How does an antibody grip a surface where opposite charges sit side by side? This site on late control gene D protein (GPD), from Rhodanobacteraceae, pairs a loop carrying adjacent arginine and aspartate with strands that mix charged, polar and greasy side chains. A group that suits one residue can easily repel its neighbour.

The target sequence is: MKLQIEGQSLRVRIGEVELASLLVGQPVVSHTRFTHDMSLSCTLRAVAGAAARFSGPAVAWTIDLPEDSLRAYAATLPSRDGLTFVLESGEGEPLELLFDVDVRDSVRHRRAK

The starting antibody Fv is: VH: QVQLQESGPGLVKPSETLSLTCTVSGFSVSFFRLHWVRQAPGKGLEWLGVIDQDKDTYYNTPFTSRLTISVDTSKNQFSLKLSSVTAADTAVYYCARSEVDALAHWGQGTLVTVSS VL: EIVLTQSPDFQSVTPKEKVTITCRASQSIGGYLHWYQQKPDQSPKLLIKHASSLESGIPSRFSGSGSGTDFTLTINSLEAEDAATYYCQQSYSDLSTFGQGTKLEIK

Folding the sequences together gives this model.
């Protein structure tokens, strides 16, 4: 799992193995230890419904992605673009959540050559 | 609300560099694949190139030596430079954003004329 | 380079009739083909993505089919507002290409 943050934009990139786990209902987790006393975990889940969600405390993120959207997207792989969700973040600017599967990994996984 | 708008000089002299800017709103240029497409008067659409989320560029073969696509994240803009222009480069130029490989969002286009 | 050849280049059509436009790729592109409509003095508008998926807000009279090298755009009951130029575009390659276009006019 690769995470990129810029202002109110959060991009999450995974590989085909991680996507396969999501699509069978298994969470995908990334852990980063910054210091002895500080770490971040980020958990991706495929969920029912049409809305993506971001939740959890500052050091333990949970990102819920609509299962139907993930399955439709997976059917188009390899794709160079991903999914985009706009999430409310209180009274300020919304969080733009971007999700994609690494196109190079998809090409190796899905295209015979 | 996703919006793209082309801007730049409408007239460029032969052999000079055509320079255009696409100003966007409703999204960050850093996180999307961003395309340039042109259309000569009375002609079809011609794909020029793209800059991806990792800032790698892919240019249509005839343009590989003349075309530069770049991003300015501080201004939320991306740009096109086409060097050594001729009358054959006269066209309406569009910026566009793709979604799942399809060009879902387009600017309104800007006409650039290459003339002495 | 992947060349997309559309047929016909031009067609004069009667309202309420069925219209078909074809796009043939010079090599297999799987389902990585998209259709656009362009009206005079307007930007192109995405109609169909990935050969057959109708874009949100596009009337259901538009449909797409095909895979590999042969693709079809169908307008099942032509409306006067459908007079436009139609383009196919492939995204299979890192270097995308458009077809030459098909112009539809109303008789």
């Amino acid at each position: 799992m690769k995470l990129q943050i810029e202002g109110q934009s959060l991009r999450v990139r995974i590989g085909e193995v991680e996507l396969a786990s999501l699509l069978v209902g298994q969470p995908v987790v990334s852990h980063t230890r910054f210091t002895h006393d500080m770490s971040l975990s980020c958990t991706l889940r495929a969920v029912a419904g049409a809305a993506a969600r971001f939740s959890g405390p500052a050091v333990a993120w949970t990102i819920d992605l609509p299962e139907d959207s993930l399955r439709a997207y997976a059917a188009t792989l390899p794709s160079r673009d991903g999914l985009t969700f706009v999430l409310e973040s209180g009274e300020g600017e919304p969080l733009e959540l971007l999700f994609d599967v690494d196109v190079r990994d998809s090409v190796r996984h899905r295209r015979a050559k | 609300q996703v919006q793209l708008q082309e801007s730049g000089p409408g007239l460029v002299k032969p052999s000079e560099t055509l320079s255009l800017t696409c100003t966007v709103s409703g999204f960050s240029v850093s996180f999307f694949r961003l395309h340039w497409v042109r259309q000569a008067p009375g002609k079809g659409l011609e794909w020029l190139g793209v800059i991806d989320q990792d800032k790698d560029t892919y240019y249509n073969t005839p343009f590989t030596s003349r075309l530069t696509i770049s991003v300015d994240t501080s201004k939320n803009q991306f740009s096109l430079k086409l060097s050594s222009v001729t009358a054959a480069d006269t066209a309406v130029y569009y910026c566009a954003r793709s979604e799942v490989d399809a060009l879902a969002h387009w600017g309104q286009g800007t006409l650039v004329t290459v003339s002495s | 380079e992947i060349v997309l050849t559309q047929s016909p280049d031009f067609q004069s059509v009667t309202p309420k009739e069925k219209v078909t436009i074809t796009c043939r790729a010079s090599q297999s592109i799987g389902g990585y083909l998209h259709w656009y409509q362009q009206k005079p003095d307007q930007s192109p508008k995405l109609l169909i993505k990935h050969a057959s998926s109708l874009e949100s807000g596009i009337p259901s009279r538009f449909s797409g089919s095909g895979s590999g090298t042969d693709f079809t755009l169908t307008i099942n009951s032509l409306e006067a507002e459908d007079a436009a130029t139609y383009y196919c575009q492939q995204s299979y390659s890192d270097l995308s290409t458009f077809g030459q276009g098909t112009k539809l006019e109303i008789k």

Every gain, loss and tie described here, like every structure, is a computational estimate rather than a measurement. H: and L: mark the binder's heavy and light chains, target residues have no prefix, and numbering is sequential along each chain. Each round edits the incumbent, the best design so far.

What does H:S30H do in CDR-H1? It ranks about the same, so the starting design stays. Serine hydrogen-bonds to E6, whereas histidine only grazes E6 and S9. Elsewhere, H:Q53 shifts its packing from R11 to L98, and H:R33 loses its salt bridge with D81.

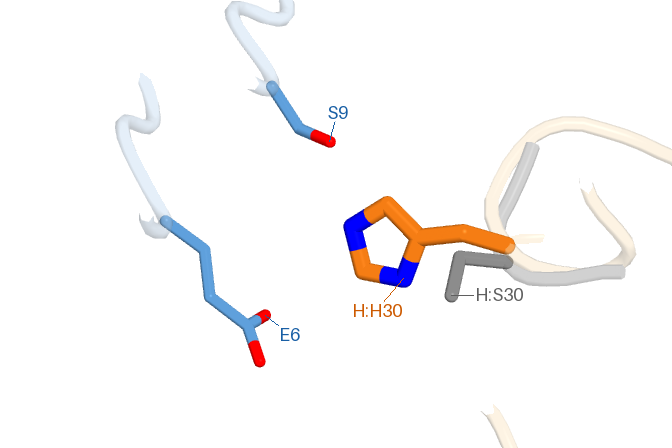
H:S30H near E6 and S9, with the old binder overlaid on the new pose, the old side chain gray, the new one orange and target residues blue. The close-ups each come from a single predicted structure, whose polar contacts are dashed; the discussion ignores those that don't recur across predictions.

How does H:F32Y fare in the same loop? The modelled interaction is essentially unchanged, and phenylalanine stays. Its ring lies against T84, E96 and L98 on the target's strands, while tyrosine packs against T84 alone and hydrogen-bonds to it. H:Q53 also loses its packing with R11. The new bond may simply offset the lost contacts.

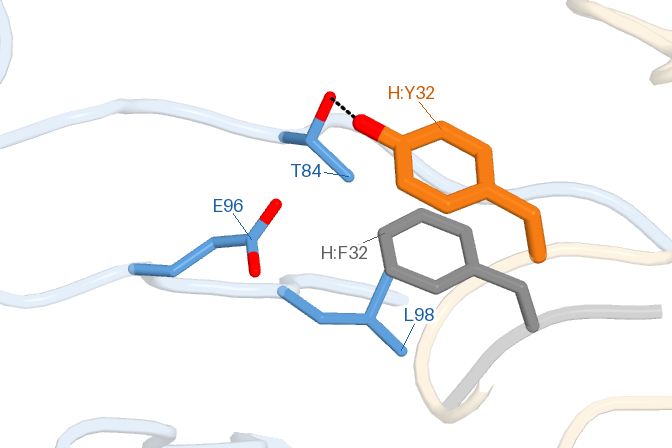
H:F32Y beside T84, E96 and L98.

What comes of H:E99Y in CDR-H3? The variant ranks far worse and is dropped. The glutamate only brushes D81, yet with tyrosine the model finds no reliable placement for the binder. So faint a contact does not explain the loss, though the ring may be too bulky here.

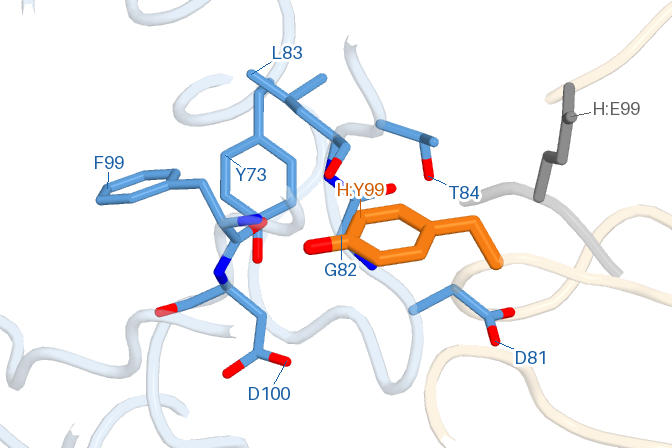
H:E99Y overlaid on the earlier pose, near Y73, D81, G82 and T84.

What if H:R33D reverses a charge in CDR-H1? The design is expected to be a much weaker binder, so arginine remains. H:R33 lies against both R80 and D81, forming a salt bridge with D81 despite the like charge of R80. Aspartate might seem a natural partner for R80, but it gives no dependable complex, perhaps because it is too short to pack and repels D81.

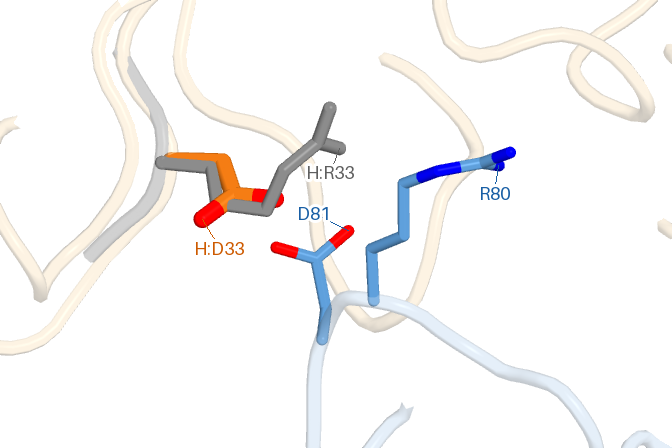
H:R33D overlaid on the earlier pose, beside R80 and D81.

Where does H:Q53E, in CDR-H2, lead? By the model, this variant is far less likely to bind, and it is set aside. Glutamine rests on R11 and hydrogen-bonds to the R80 backbone. Glutamate has nearly the same shape but lacks the amide's hydrogen-bond donor and adds a charge, either of which could explain why no clear binding arrangement emerges.

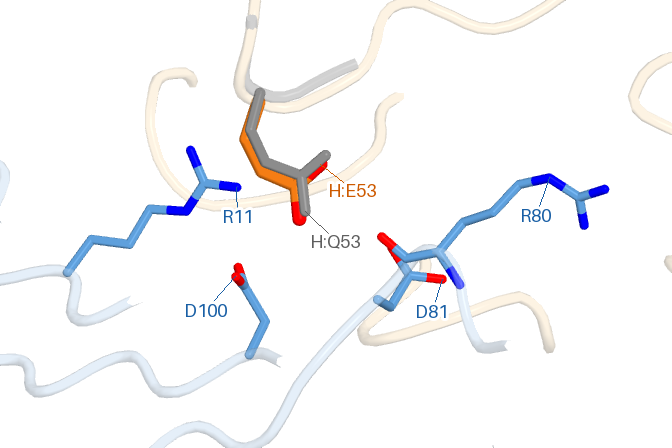
H:Q53E overlaid on the earlier pose, near R11, R80 and D81.

How does the combination H:D54W+H:S98E+L:D94W perform? It ranks far worse, leaving the incumbent in place. Originally, H:D54 forms salt bridges with R11 and R13, H:S98 hydrogen-bonds to D81, and L:D94 pairs with R80. The variant cannot be placed with confidence. Removing the arginines' partners and putting an acid beside D81 are both plausible causes, but this round cannot separate them.

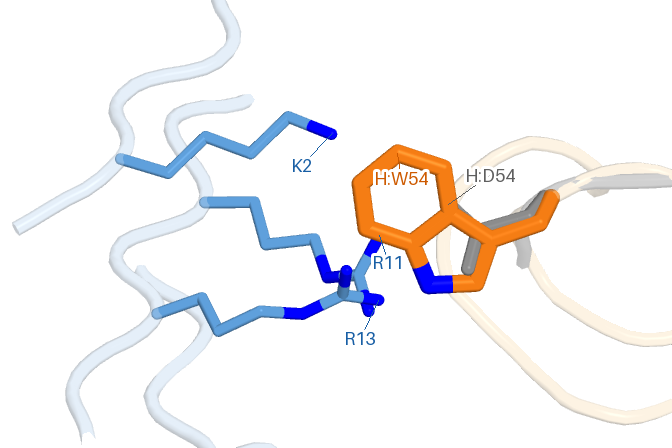
H:D54W overlaid on the earlier pose, near K2, R11 and R13.

And H:R33W, back in CDR-H1? The modelled interaction gets much weaker, and the edit is discarded. Tryptophan offers a broad surface in place of arginine's contacts with R80 and D81, but yields no convincing complex. Since a small acid and a large aromatic both fail, the position seems to favor a long, flexible, positive side chain.

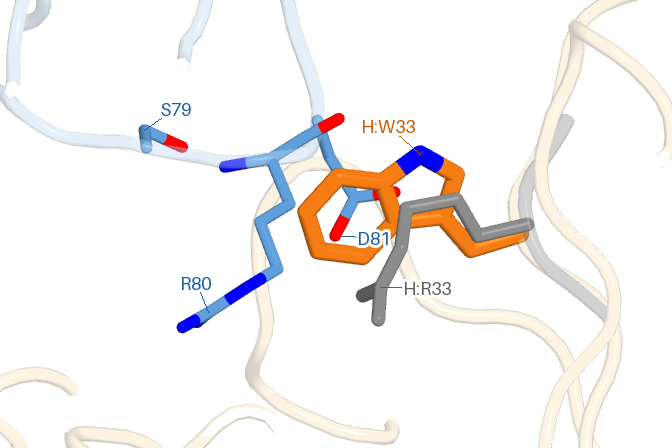
H:R33W overlaid on the earlier pose, beside S79, R80 and D81.

What happens next door with H:F32W? It ranks better and becomes the incumbent. Tryptophan keeps phenylalanine's packing against T84 and L98 and adds a hydrogen bond to E96, which its ring NH can donate. Unlike tyrosine, it gains a polar bond without giving up L98, a likely advantage. H:S30 and H:T73 also gain contacts with E6, while L:H50 lets go of T76.

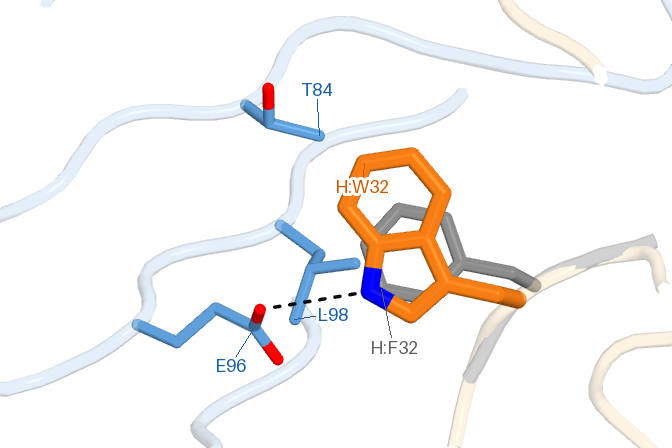
H:F32W among T84, E96 and L98.

What is the effect of H:S28T+H:D54E+H:V100N, spread across the heavy-chain CDRs? The design is expected to be a stronger binder, and all three edits carry forward. H:T28 hydrogen-bonds to E6, where serine only skimmed S9 and E96. H:E54 keeps the salt bridge with R13 but loses the one with R11. Where valine simply leaned on T76, H:N100 packs against Y73, hydrogen-bonds to T76 and S79, and bonds to D81 through its own backbone.

Elsewhere, H:R97 gains a salt bridge with E96 and L:H50 returns to T76, while H:W32 loses its bond to E96 and H:S30 and H:T73 give up some contact with E6. Asparagine's amide looks well suited to the polar junction of helix and loop, but no single edit can take the credit.

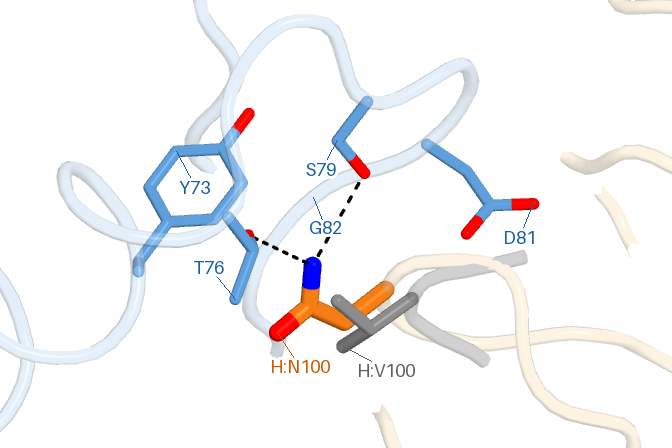
H:V100N with Y73, T76, S79, D81 and G82.

How does a smaller ring, H:W32H, compare? The modelled interaction gets stronger, making this the incumbent. Tryptophan by now packs against T84, E96 and L98 without a hydrogen bond. Histidine gives up T84, keeps L98 and restores the bond to E96, which the backbone of H:T28 now also reaches. Bonding to E96 while touching L98 appears to matter more than ring size.

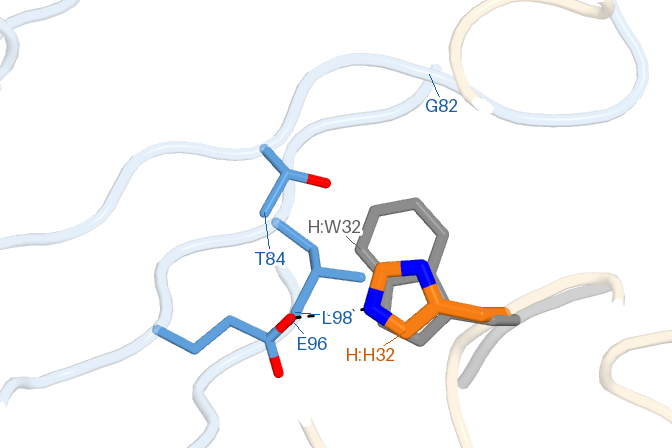
H:W32H with G82, T84, E96 and L98.

What follows from H:F31E, one position earlier? The variant ranks far worse, so phenylalanine is kept. Its ring spreads across Q4, E6, S9, R11 and L98, and with glutamate the model settles on no trustworthy arrangement. The acid probably forfeits that broad packing while bringing negative charge close to E6.

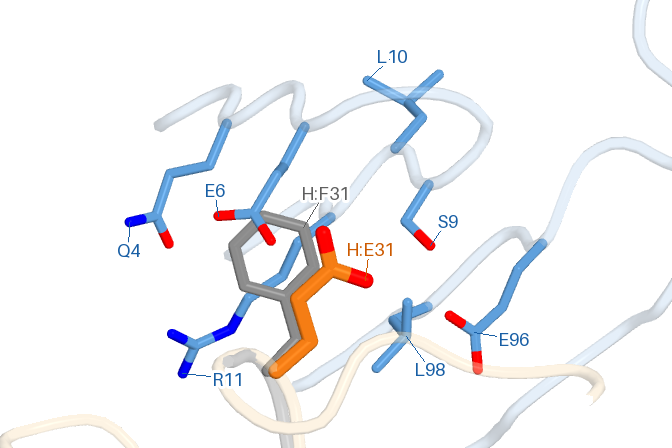
H:F31E overlaid on the earlier pose, near Q4, E6, S9, R11 and L98.

What does the reversion H:T28S show? The ranking hardly moves, and threonine stays. Serine keeps the backbone hydrogen bond to E96 but loses threonine's packing against E6 and its bond to S9. Meanwhile H:H32 gains contact with T84, and the salt bridge from H:R33 to D81 disappears. Threonine's methyl group seems to add little in this setting.

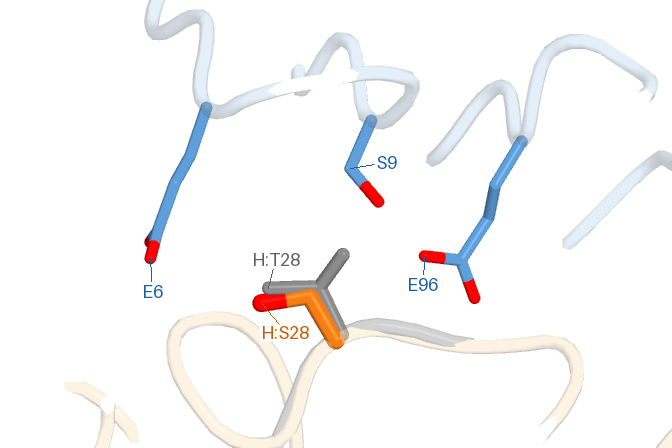
H:T28S near E6, S9 and E96.

How does L:Y32M play out in CDR-L1? By the model, it is about as likely to bind, and the incumbent is unchanged. Tyrosine hydrogen-bonds to the P78 backbone, whereas methionine makes only glancing contact with P78, R80 and R111. Other shifts may balance out: H:E54 regains R11 and H:F31 reaches I5, while H:R33, H:E99 and H:D101 lose polar links to D81, T84 and S79, respectively.

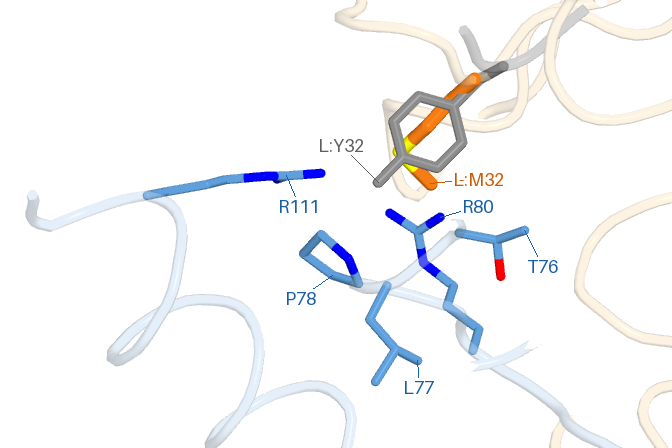
L:Y32M near P78, R80 and R111.

What about H:D101Y in CDR-H3? This is expected to be a far weaker binder, and aspartate stays. Despite the nearby negative charge of D81, H:D101 nestles against S79, hydrogen-bonds to it and to the R80 backbone, and reaches D81 through its own backbone. Tyrosine leaves the binding geometry uncertain, plausibly because its ring cannot fit this compact network.

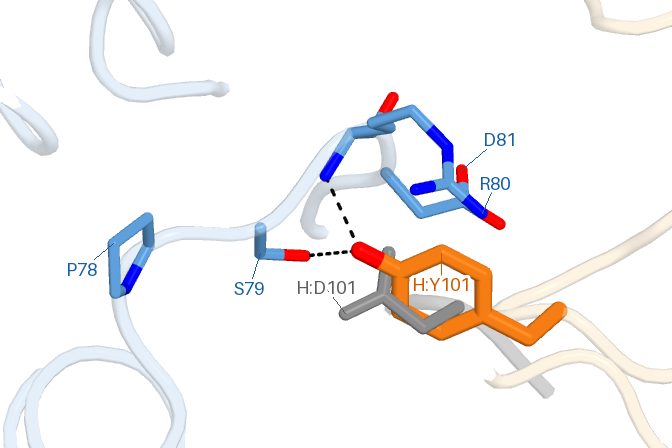
H:D101Y beside P78, S79, R80 and D81.

How does H:Q53W+H:S98W+H:N100H turn out? It ranks far worse and is not adopted. The edits replace H:Q53's bond to the R80 backbone, H:S98's bond to D81 and H:N100's network with T76, S79, D81 and G82, and no credible complex results. Larger rings may crowd the target loop, though their individual effects are unknown.

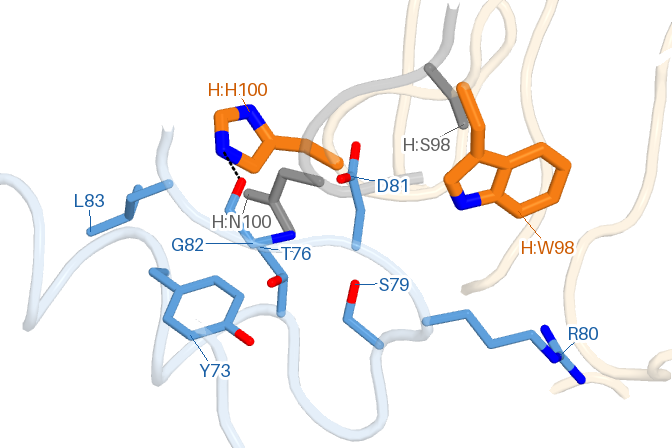
H:N100H and H:S98W near Y73, T76, S79, D81 and G82.

Which design ranks best overall? It is the incumbent established by H:W32H, which differs from the start by H:S28T+H:F32H+H:D54E+H:V100N. It ranks far better than the starting design, and its interface is predicted with confidence.

Its sequence is: VH: QVQLQESGPGLVKPSETLSLTCTVSGFTVSFHRLHWVRQAPGKGLEWLGVIDQEKDTYYNTPFTSRLTISVDTSKNQFSLKLSSVTAADTAVYYCARSENDALAHWGQGTLVTVSS VL: EIVLTQSPDFQSVTPKEKVTITCRASQSIGGYLHWYQQKPDQSPKLLIKHASSLESGIPSRFSGSGSGTDFTLTINSLEAEDAATYYCQQSYSDLSTFGQGTKLEIK

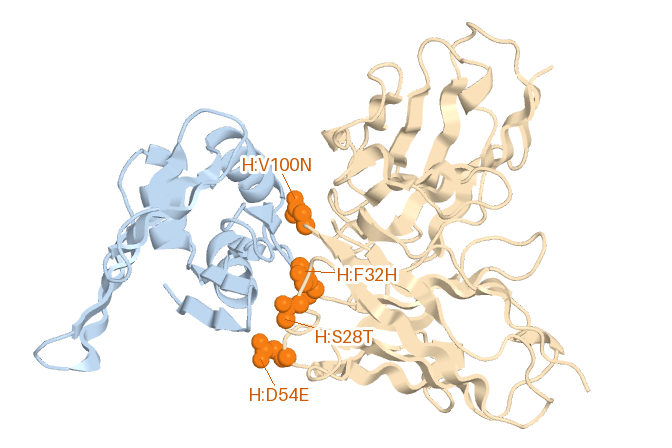
The whole final complex, with the target pale blue, the binder pale orange and side chains that differ from the start as orange spheres.

So what does this target want from a binder? On the strands, the predictions favor a broad nonpolar ring at H:31 and a ring at H:32 that touches L98 while hydrogen-bonding to E96, with H:R97 also pairing with that acid. Around the loop from S79 to G82, they favor closely fitted polar groups: a neutral amide at H:53, aspartate at H:101 and, on evidence from combined edits only, serine at H:98, asparagine at H:100 and an acid at L:94 facing R80. Arginine is preferred at H:33, although its salt bridge can lapse without apparent cost.

Positions H:28, H:30 and L:32 tolerate the alternatives tried. The predictions argue against acids at H:31, H:33 and H:53, even with target arginines nearby, and against bulky aromatics at H:33, H:99 and H:101.